Mutating an antibody against NATD1

The target is Protein NATD1 from Pristionchus, or possibly one domain of it.

Target sequence: MSVAARVEHIRKSMQFVIKLGGSIPDAHLAYKPVAGNEKVLDFYHTFVPKEAGGKGLAKVLVEAGFKYAGDEGLKVRPTCSYIAKFVEKGATPEQIKVVEDSFKPKL

The binder is an antibody Fv, with these starting chains: VH: EVQLQESGPGLVQPSQSLSITCTVSGFSDDIDEDHWVRQSPGKGLEWLGVIDWDGDKFYNAAFISRLSISKDNSKSQVFFKMNSLQTNDTAIYFCVRSNGFGTGMLYWGQGTLVTVSA VL: DVLMTQTPLSLPVSLGDQASISCRSSQTDLYDFLNTFIEWYLQKPGQSPKLLIYKASNRASGVPDRFSGSGSGTDFTLKISRVEAADLGVYYCFQRLIAPLTFGGGTKLEIK

Here is the predicted structure of the unmutated complex.
């Protein structure tokens, strides 16, 4: 089972989704293109259901979104509060390179 | 270094409520998740619930009707309250910190023994 | 609830032996994600549990490399390549994918 099978990228709704099964709501990351700059994606929302036992799935979603943006030559604007904290405290140097320059953490 | 210390009552009578305060010292990353875990000879380690950095709470469904977790970030304290204790609630209660980036429950308090005795 | 089944319950060894502890999860729907959320803890006598391994195979800071974790799907293993006296205690696996978060029943490592 590959890592890609864990996270679905639903382009039509502009989301990365993890299905938890049964009656449990999906975990997801929502993005939208920045108005006037389709090379930048605004990662504006993450959701993890209370049945998951904390926000660990949000990190999985964020990493998938950053990989997609990097592979496509896009930049990420991290307006979601969890993702902003991830950029400040949890992102690797490679992931930080994908962040829109004005949103990169200060050294 | 992050350190956690539980402060609780020690002895509780059946049907009474338990309150434990966890005091956190050292640097906090603001994305931390604070868990409560108990340990008893009959049931081993049991996770009770978690409160994350923004106040969202996740409870073990077996305890949700009698459990409340809250925090006061200005005092670096996390609060645990459990109602209607019975003798099988006798356990060592731990506060535990993980971070929201999936590196596990790295910081544990020393635990506080709570004995529920008629 | 996700049941975490550890084997063996008790593991007597001599110093310097290799030790192996197994953990199996009852999780069947989400096993693709499970290894990201598997952790191992050691509780030495009179102490709080201490994190050894996270994400099934990553050693926590300060954990010697004689400890290694592996596994995927629903089956996970902790190995100690050369047991030392300081390794005595009870080992727990733990899943934090689905609430309630659950520990295994423990494996007591004891020196003969």
């Amino acid at each position: 089972m590959s890592v890609a099978a864990r996270v679905e990228h639903i382009r039509k709704s502009m989301q990365f989704v993890i299905k938890l099964g049964g009656s449990i709501p999906d975990a997801h990351l929502a993005y939208k293109p920045v108005a006037g700059n389709e090379k930048v994606l605004d990662f504006y929302h993450t959701f993890v259901p209370k049945e998951a036992g904390g926000k660990g799935l949000a990190k999985v979603l964020v990493e998938a979104g950053f990989k997609y943006a990097g592979d496509e030559g896009l930049k990420v604007r991290p307006t979601c509060s969890y993702i902003a904290k991830f950029v400040e405290k949890g992102a690797t140097p490679e992931q930080i390179k994908v962040v829109e320059d004005s949103f990169k953490p200060k050294l | 270094e992050v350190q956690l210390q539980e402060s609780g009552p020690g002895l509780v009578q059946p049907s009474q409520s338990l309150s434990i305060t966890c005091t956190v010292s050292g640097f906090s990353d603001d994305i931390d998740e604070d868990h409560w875990v108990r340990q008893s000879p009959g049931k081993g380690l049991e996770w009770l619930g978690v409160i994350d950095w923004d106040g969202d709470k996740f409870y073990n469904a077996a305890f949700i009707s009698r459990l409340s977790i809250s925090k006061d970030n200005s005092k670096s304290q996390v609060f645990f309250k459990m109602n209607s204790l019975q003798t099988n609630d006798t356990a060592i209660y731990f506060c535990v910190r993980s971070n929201g980036f999936g590196t596990g429950m790295l910081y544990w308090g020393q635990g506080t023994l709570v004995t529920v005795s008629a | 609830d996700v049941l975490m089944t550890q084997t063996p319950l008790s593991l007597p060894v001599s110093l310097g032996d290799q030790a192996s502890i197994s953990c199996r999860s009852s999780q069947t729907d989400l096993y693709d994600f499970l290894n990201t959320f598997i952790e191992w803890y050691l509780q030495k006598p009179g102490q709080s549990p201490k994190l050894l391994i996270y994400k099934a195979s990553n050693r926590a800071s300060g954990v010697p490399d004689r400890f290694s974790g592996s596994g995927s799907g629903t089956d996970f293993t902790l190995k100690i390549s050369r047991v030392e006296a300081a390794d005595l205690g009870v080992y727990y696996c733990f899943q934090r994918l689905i609430a309630p978060l659950t520990f295994g029943g423990g494996t007591k490592l004891e020196i003969k």

The site centers on a target loop running from V48 to K55, flanked by helices bearing K59, Y82, K85 and K89 and by an N-terminal patch around R6. Numbering is sequential along each chain, without an antibody numbering scheme. Structures and outcomes here are computed, not measured, so every binding effect is a prediction. Each variant is built on and compared with the incumbent, the best design so far.

Problem: Does heavy-chain D30Y affect how the antibody binds?

Solution: It doesn't appear to in the prediction. In CDR-H1, the aspartate forms a salt bridge with target K85, whereas tyrosine only grazes target K89. That bridge seems dispensable, and the incumbent stays.

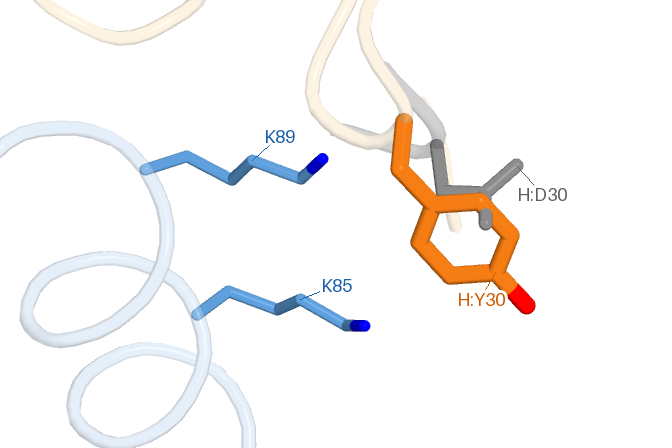
Heavy-chain D30Y near target K85 and K89, with the old side chain gray, the new one orange and target residues blue. In every panel, a dashed line is a polar contact in that particular model; some don't hold up in repeat predictions, and the text doesn't count them.

Problem: Would dropping heavy-chain F101W from the panel mean missing a better binder?

Solution: No, it is predicted to bind about the same. This CDR-H3 phenylalanine lies against target K59, Y82, F86, K89 and G90, and its backbone hydrogen-bonds to K59. Tryptophan keeps all that and reaches K85, to no evident benefit. F101 stays.

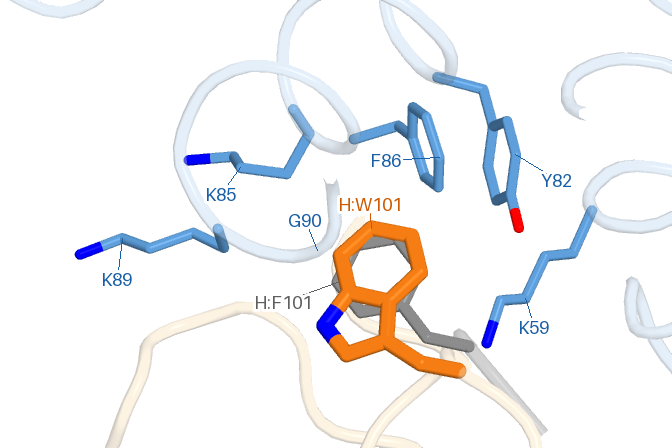
Heavy-chain F101W among target K59, Y82, K85, F86, K89 and G90.

Problem: Weaker or stronger: the antibody with light-chain D32E?

Solution: Stronger, by prediction. The CDR-L1 aspartate only brushes target R6, while glutamate settles against it. The extra methylene probably helps the acid reach the positive arginine. Although light-chain F37 loses contact with target L57, this variant becomes the incumbent.

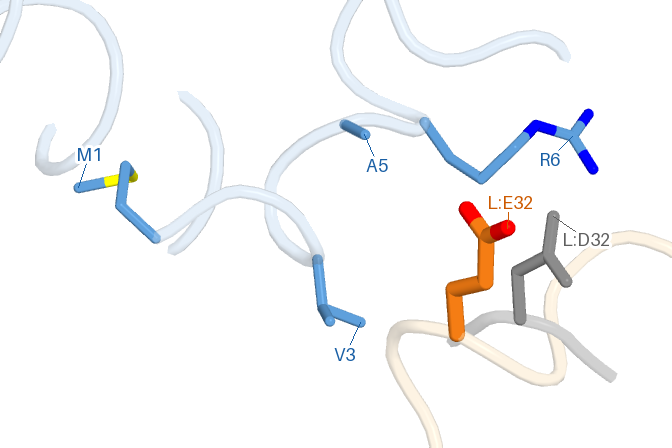
Light-chain D32E beside target M1, V3, A5 and R6.

Problem: Does light-chain K55E change binding?

Solution: It seems to: predicted binding weakens. The CDR-L2 lysine sits near the like charge of target K59, and glutamate turns that pairing into a salt bridge. Elsewhere, light-chain F37 regains target L57, but heavy-chain D30 loses its bridge to target K85. Since D30Y tolerates that loss, the contacts don't readily explain the decline. The lysine stays.

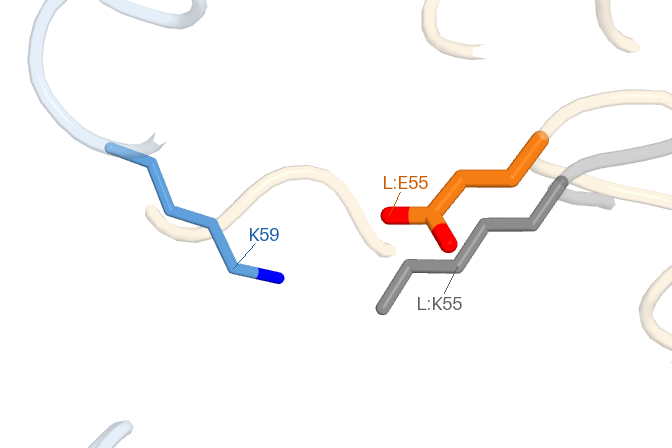
Light-chain K55E opposite target K59.

Problem: If we skip light-chain A99D, do we miss a better binder?

Solution: No, predicted binding falls sharply. The CDR-L3 alanine makes a backbone-to-backbone hydrogen bond with target E51. With aspartate, the complex cannot be modeled reliably, so the new contacts are unknown. A larger, negative side chain may be hard to fit so close to the loop and its glutamate. A99 stays.

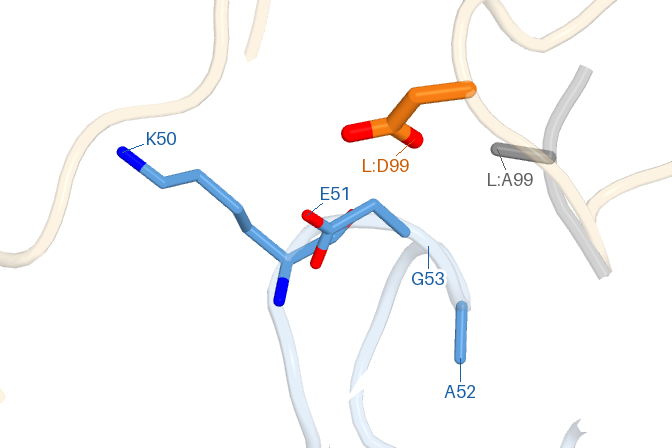
Light-chain A99D by target K50, E51, A52 and G53.

Problem: Is binding weaker or stronger with heavy-chain F58I?

Solution: Weaker, in the model. The CDR-H2 phenylalanine rests on target K50, G53, G54 and K55, while isoleucine merely skims the loop. Heavy-chain D56 also stops packing against target K55, though light-chain F37 regains target L57. A flat ring probably covers this glycine-rich backbone better than a branched chain does. The incumbent holds.

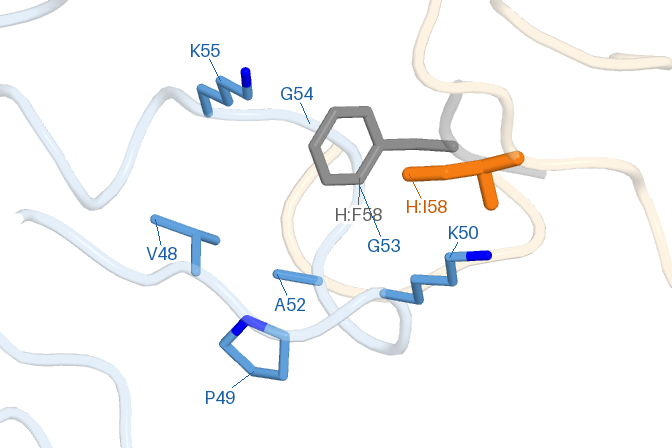
Heavy-chain F58I over the target loop, including K50, G53, G54 and K55.

Problem: Does light-chain I98V make a difference to binding?

Solution: Apparently so: predicted binding declines. The CDR-L3 isoleucine lightly touches target L20, E51 and A52. Valine, a carbon shorter, grazes E51, A52 and G53 but misses L20. Hydrophobic reach may matter, though such faint contacts are thin evidence. I98 stays.

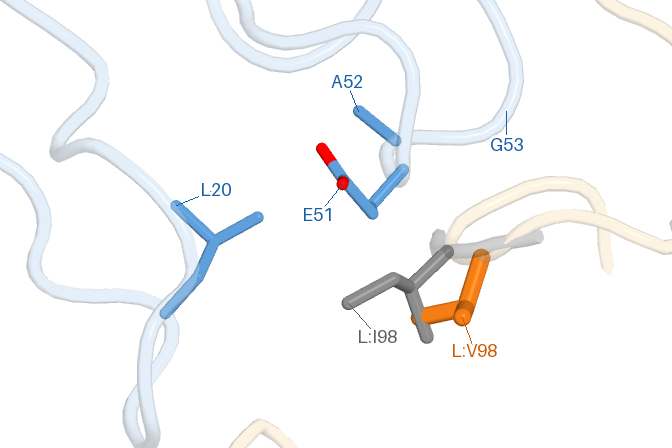
Light-chain I98V near target L20, E51, A52 and G53.

Problem: Would leaving out light-chain F33L cost us a better binder?

Solution: Yes, keep it; it is predicted to bind better. In CDR-L1, phenylalanine contacts target R6, V7, I18 and V60, while leucine lies against V3 and R6. Elsewhere, heavy-chain W53 meets target S81, the heavy-chain G100 backbone hydrogen-bonds to target Y82, and light-chain F37 regains target L57, although heavy-chain D30 loses a bridge to target K89. Removing the ring may let the whole antibody seat better. This is the new incumbent.

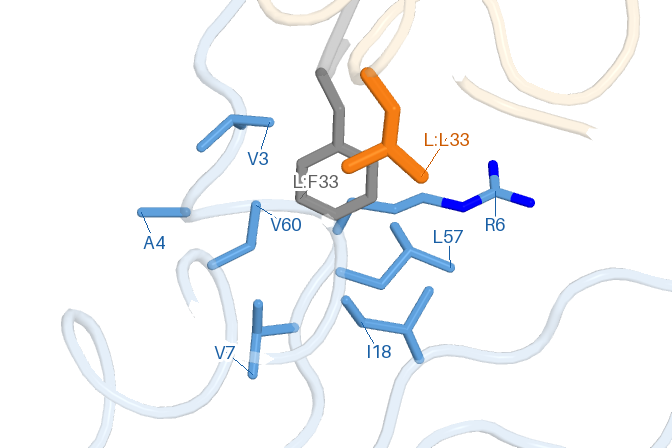
Light-chain F33L with target V3, R6, V7, I18 and V60.

Problem: Stronger or weaker with heavy-chain D29E?

Solution: Neither, as predicted. In the incumbent this CDR-H1 aspartate makes only glancing contact with target K89, and glutamate does likewise. A longer acid brings no firmer pairing here, so D29 stays.

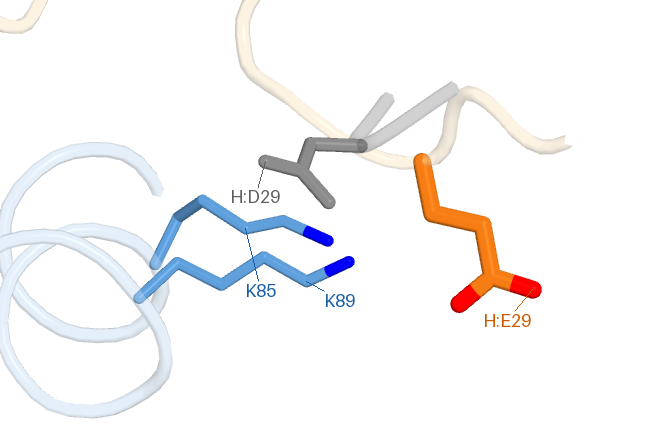
Heavy-chain D29E near target K85 and K89, with the old binder laid onto the new pose.

Problem: Does heavy-chain F101L affect binding?

Solution: Not noticeably, in the model. Leucine keeps the backbone hydrogen bond to target K59 and the contact with G90, but gives up the ring's packing against K59, Y82, K85, F86 and K89. With tryptophan also neutral, the shared backbone bond may matter more than side-chain size. The incumbent is unchanged.

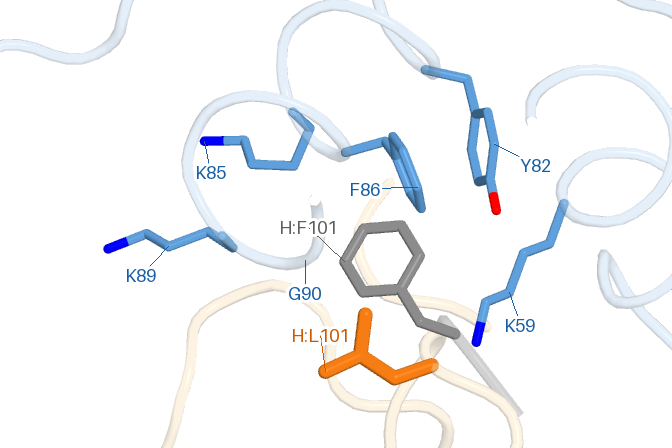
Heavy-chain F101L among target K59, Y82, K85, F86, K89 and G90.

Problem: Would we miss a better binder by dropping heavy-chain F58Y?

Solution: Yes, predicted binding improves. Tyrosine keeps a ring against target K50 and G54, though no longer against G53 and K55. Heavy-chain D29 and D30 gain salt bridges to target K89, while heavy-chain D52, W53 and G100 lose contacts with target K55, S81 and Y82, respectively. The hydroxyl has no clear partner, so the gain may come from a shift in seating. This variant takes over as incumbent.

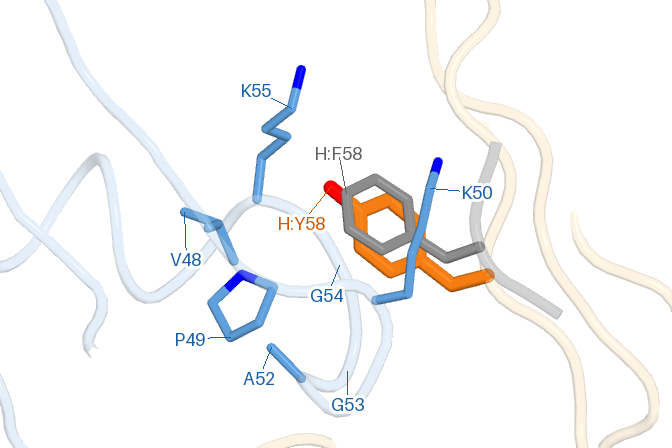
Heavy-chain F58Y over the target loop, including K50, G53, G54 and K55.

Problem: Weaker or stronger: the antibody with heavy-chain D52E?

Solution: Neither, by prediction. The CDR-H2 aspartate forms a salt bridge with target K55. Glutamate instead lies along that lysine and hydrogen-bonds to its backbone, while heavy-chain Y58 gains a hydrogen bond to the target V48 backbone. The exchange looks even, and D52 stays.

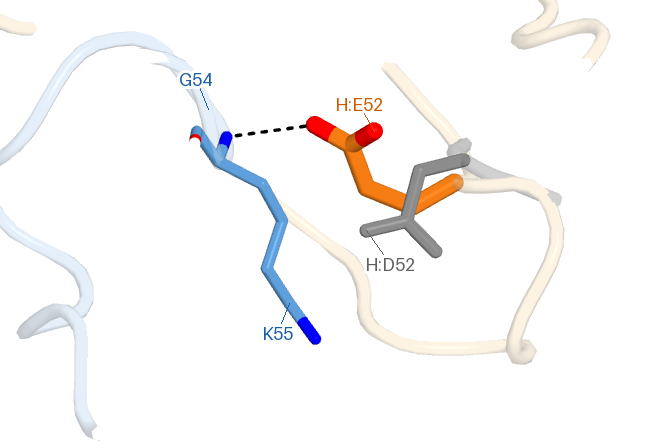
Heavy-chain D52E beside target G54 and K55.

Problem: Does light-chain L33W alter binding?

Solution: It seems to: predicted binding weakens greatly. Leucine rests against target R6, and tryptophan adds I18. But light-chain Y31 loses target M1, and the light-chain D29 and L97 backbones lose hydrogen bonds to target R6 and G53. Heavy-chain D52 and Y58 gain some packing on the target loop, evidently too little. The ring may push its neighbors out of place, and L33 stays.

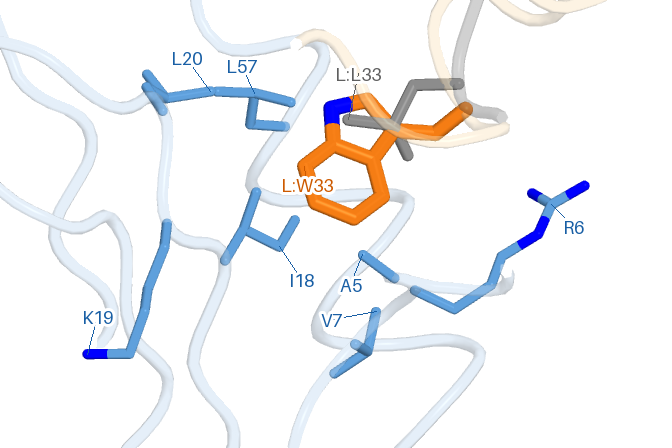
Light-chain L33W near target R6, V7, I18, L20 and L57.

Problem: Is a better binder lost if we set aside light-chain I98L?

Solution: No, modeled binding is about the same. Both side chains graze target E51, A52 and G53, and leucine swaps a light touch on L20 for one on I24. Given valine's decline, size seems to count more than branching. I98 stays.

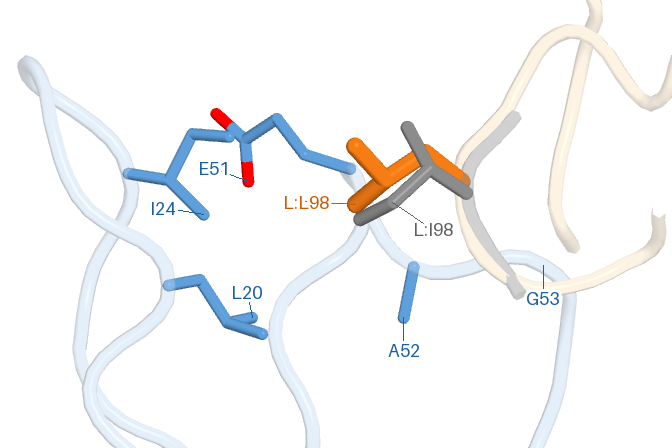
Light-chain I98L near target L20, I24, E51, A52 and G53.

Problem: Is binding weaker or stronger with light-chain L101S?

Solution: Neither, in the prediction. This CDR-L3 leucine sits against target G53, which the small, polar serine hardly reaches. Light-chain L97 picks up contact with target L57, perhaps compensating. The incumbent holds.

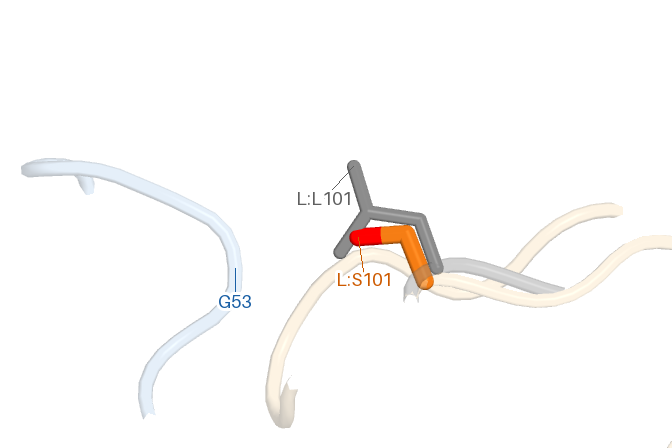
Light-chain L101S beside target G53.

Problem: Does heavy-chain G102W affect how the antibody binds?

Solution: It isn't predicted to. The CDR-H3 glycine has no consistent target contact. Tryptophan hydrogen-bonds to the backbone of target K89 and lies against G90, so there is room for bulk, but these contacts bring no clear gain. G102 stays.

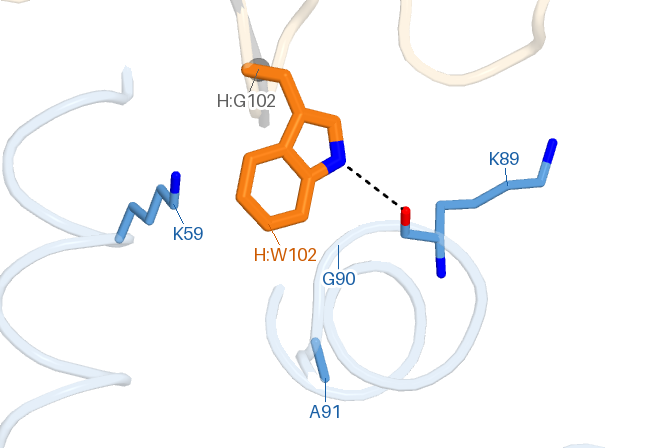
Heavy-chain G102W near target K59, K89, G90 and A91.

Problem: Would dropping light-chain L33H mean missing a better binder?

Solution: No, drop it; predicted binding is far weaker. Like tryptophan, histidine keeps leucine's contact with target R6 and adds I18, while light-chain Y31 loses target M1. Phenylalanine, tryptophan and histidine all reach I18 and all trail leucine, suggesting that ring shape matters beyond size alone. L33 stays.

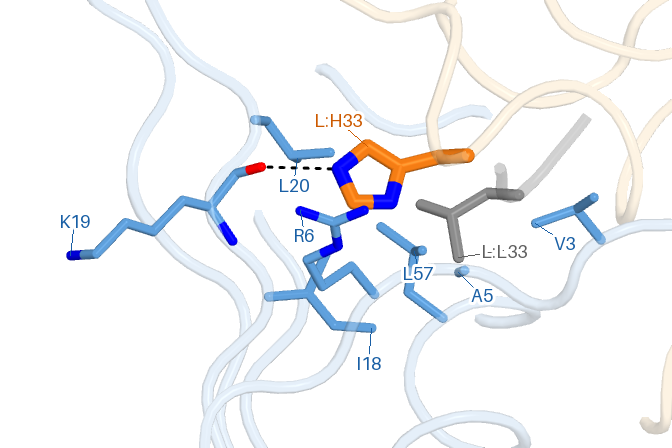
Light-chain L33H near target V3, R6, I18, L20 and L57.

The best design overall carries light-chain D32E and F33L with heavy-chain F58Y. It is predicted to bind far better than the starting antibody, and its interface is modeled with confidence.

Final sequences: VH: EVQLQESGPGLVQPSQSLSITCTVSGFSDDIDEDHWVRQSPGKGLEWLGVIDWDGDKYYNAAFISRLSISKDNSKSQVFFKMNSLQTNDTAIYFCVRSNGFGTGMLYWGQGTLVTVSA VL: DVLMTQTPLSLPVSLGDQASISCRSSQTDLYELLNTFIEWYLQKPGQSPKLLIYKASNRASGVPDRFSGSGSGTDFTLKISRVEAADLGVYYCFQRLIAPLTFGGGTKLEIK

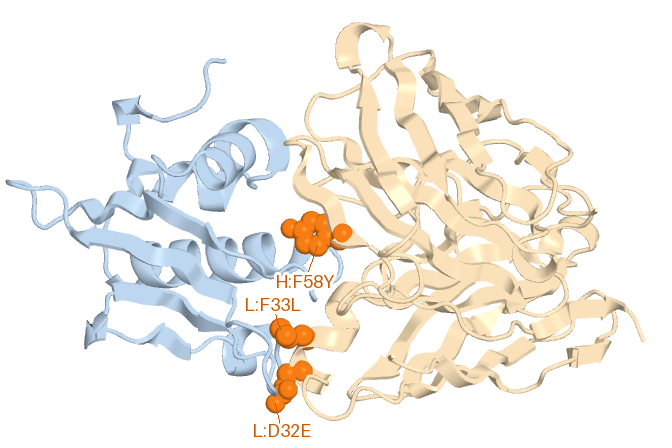
The final complex, with the target pale blue, the binder pale orange and side chains that differ from the start as orange spheres.

So what does this target want? The predictions favor acids facing many of its basic residues. Light-chain E32 forms a salt bridge with target R6 in the final model, and does better than the shorter aspartate. Heavy-chain D52, D54 and D56 surround target K55, while heavy-chain D29 and D30 pair with target K89, and D30 with K85 too. That CDR-H1 pair tolerates the substitutions tried.

For shape, the predictions favor leucine at light-chain 33, an aromatic ring at heavy-chain 58, preferably tyrosine, and isoleucine or leucine at light-chain 98. Backbone hydrogen bonds tie light-chain L97 and A99 to target G53 and E51, and heavy-chain F101 to target K59. Side-chain size is more forgiving at heavy-chain 101 and 102 and light-chain 101.

The models argue against rings at light-chain 33, aspartate in place of light-chain A99, valine at light-chain 98 and isoleucine at heavy-chain 58. They also disfavor glutamate at light-chain 55 despite its salt bridge, so an attractive new contact is worth keeping only when the prediction for the whole interface improves.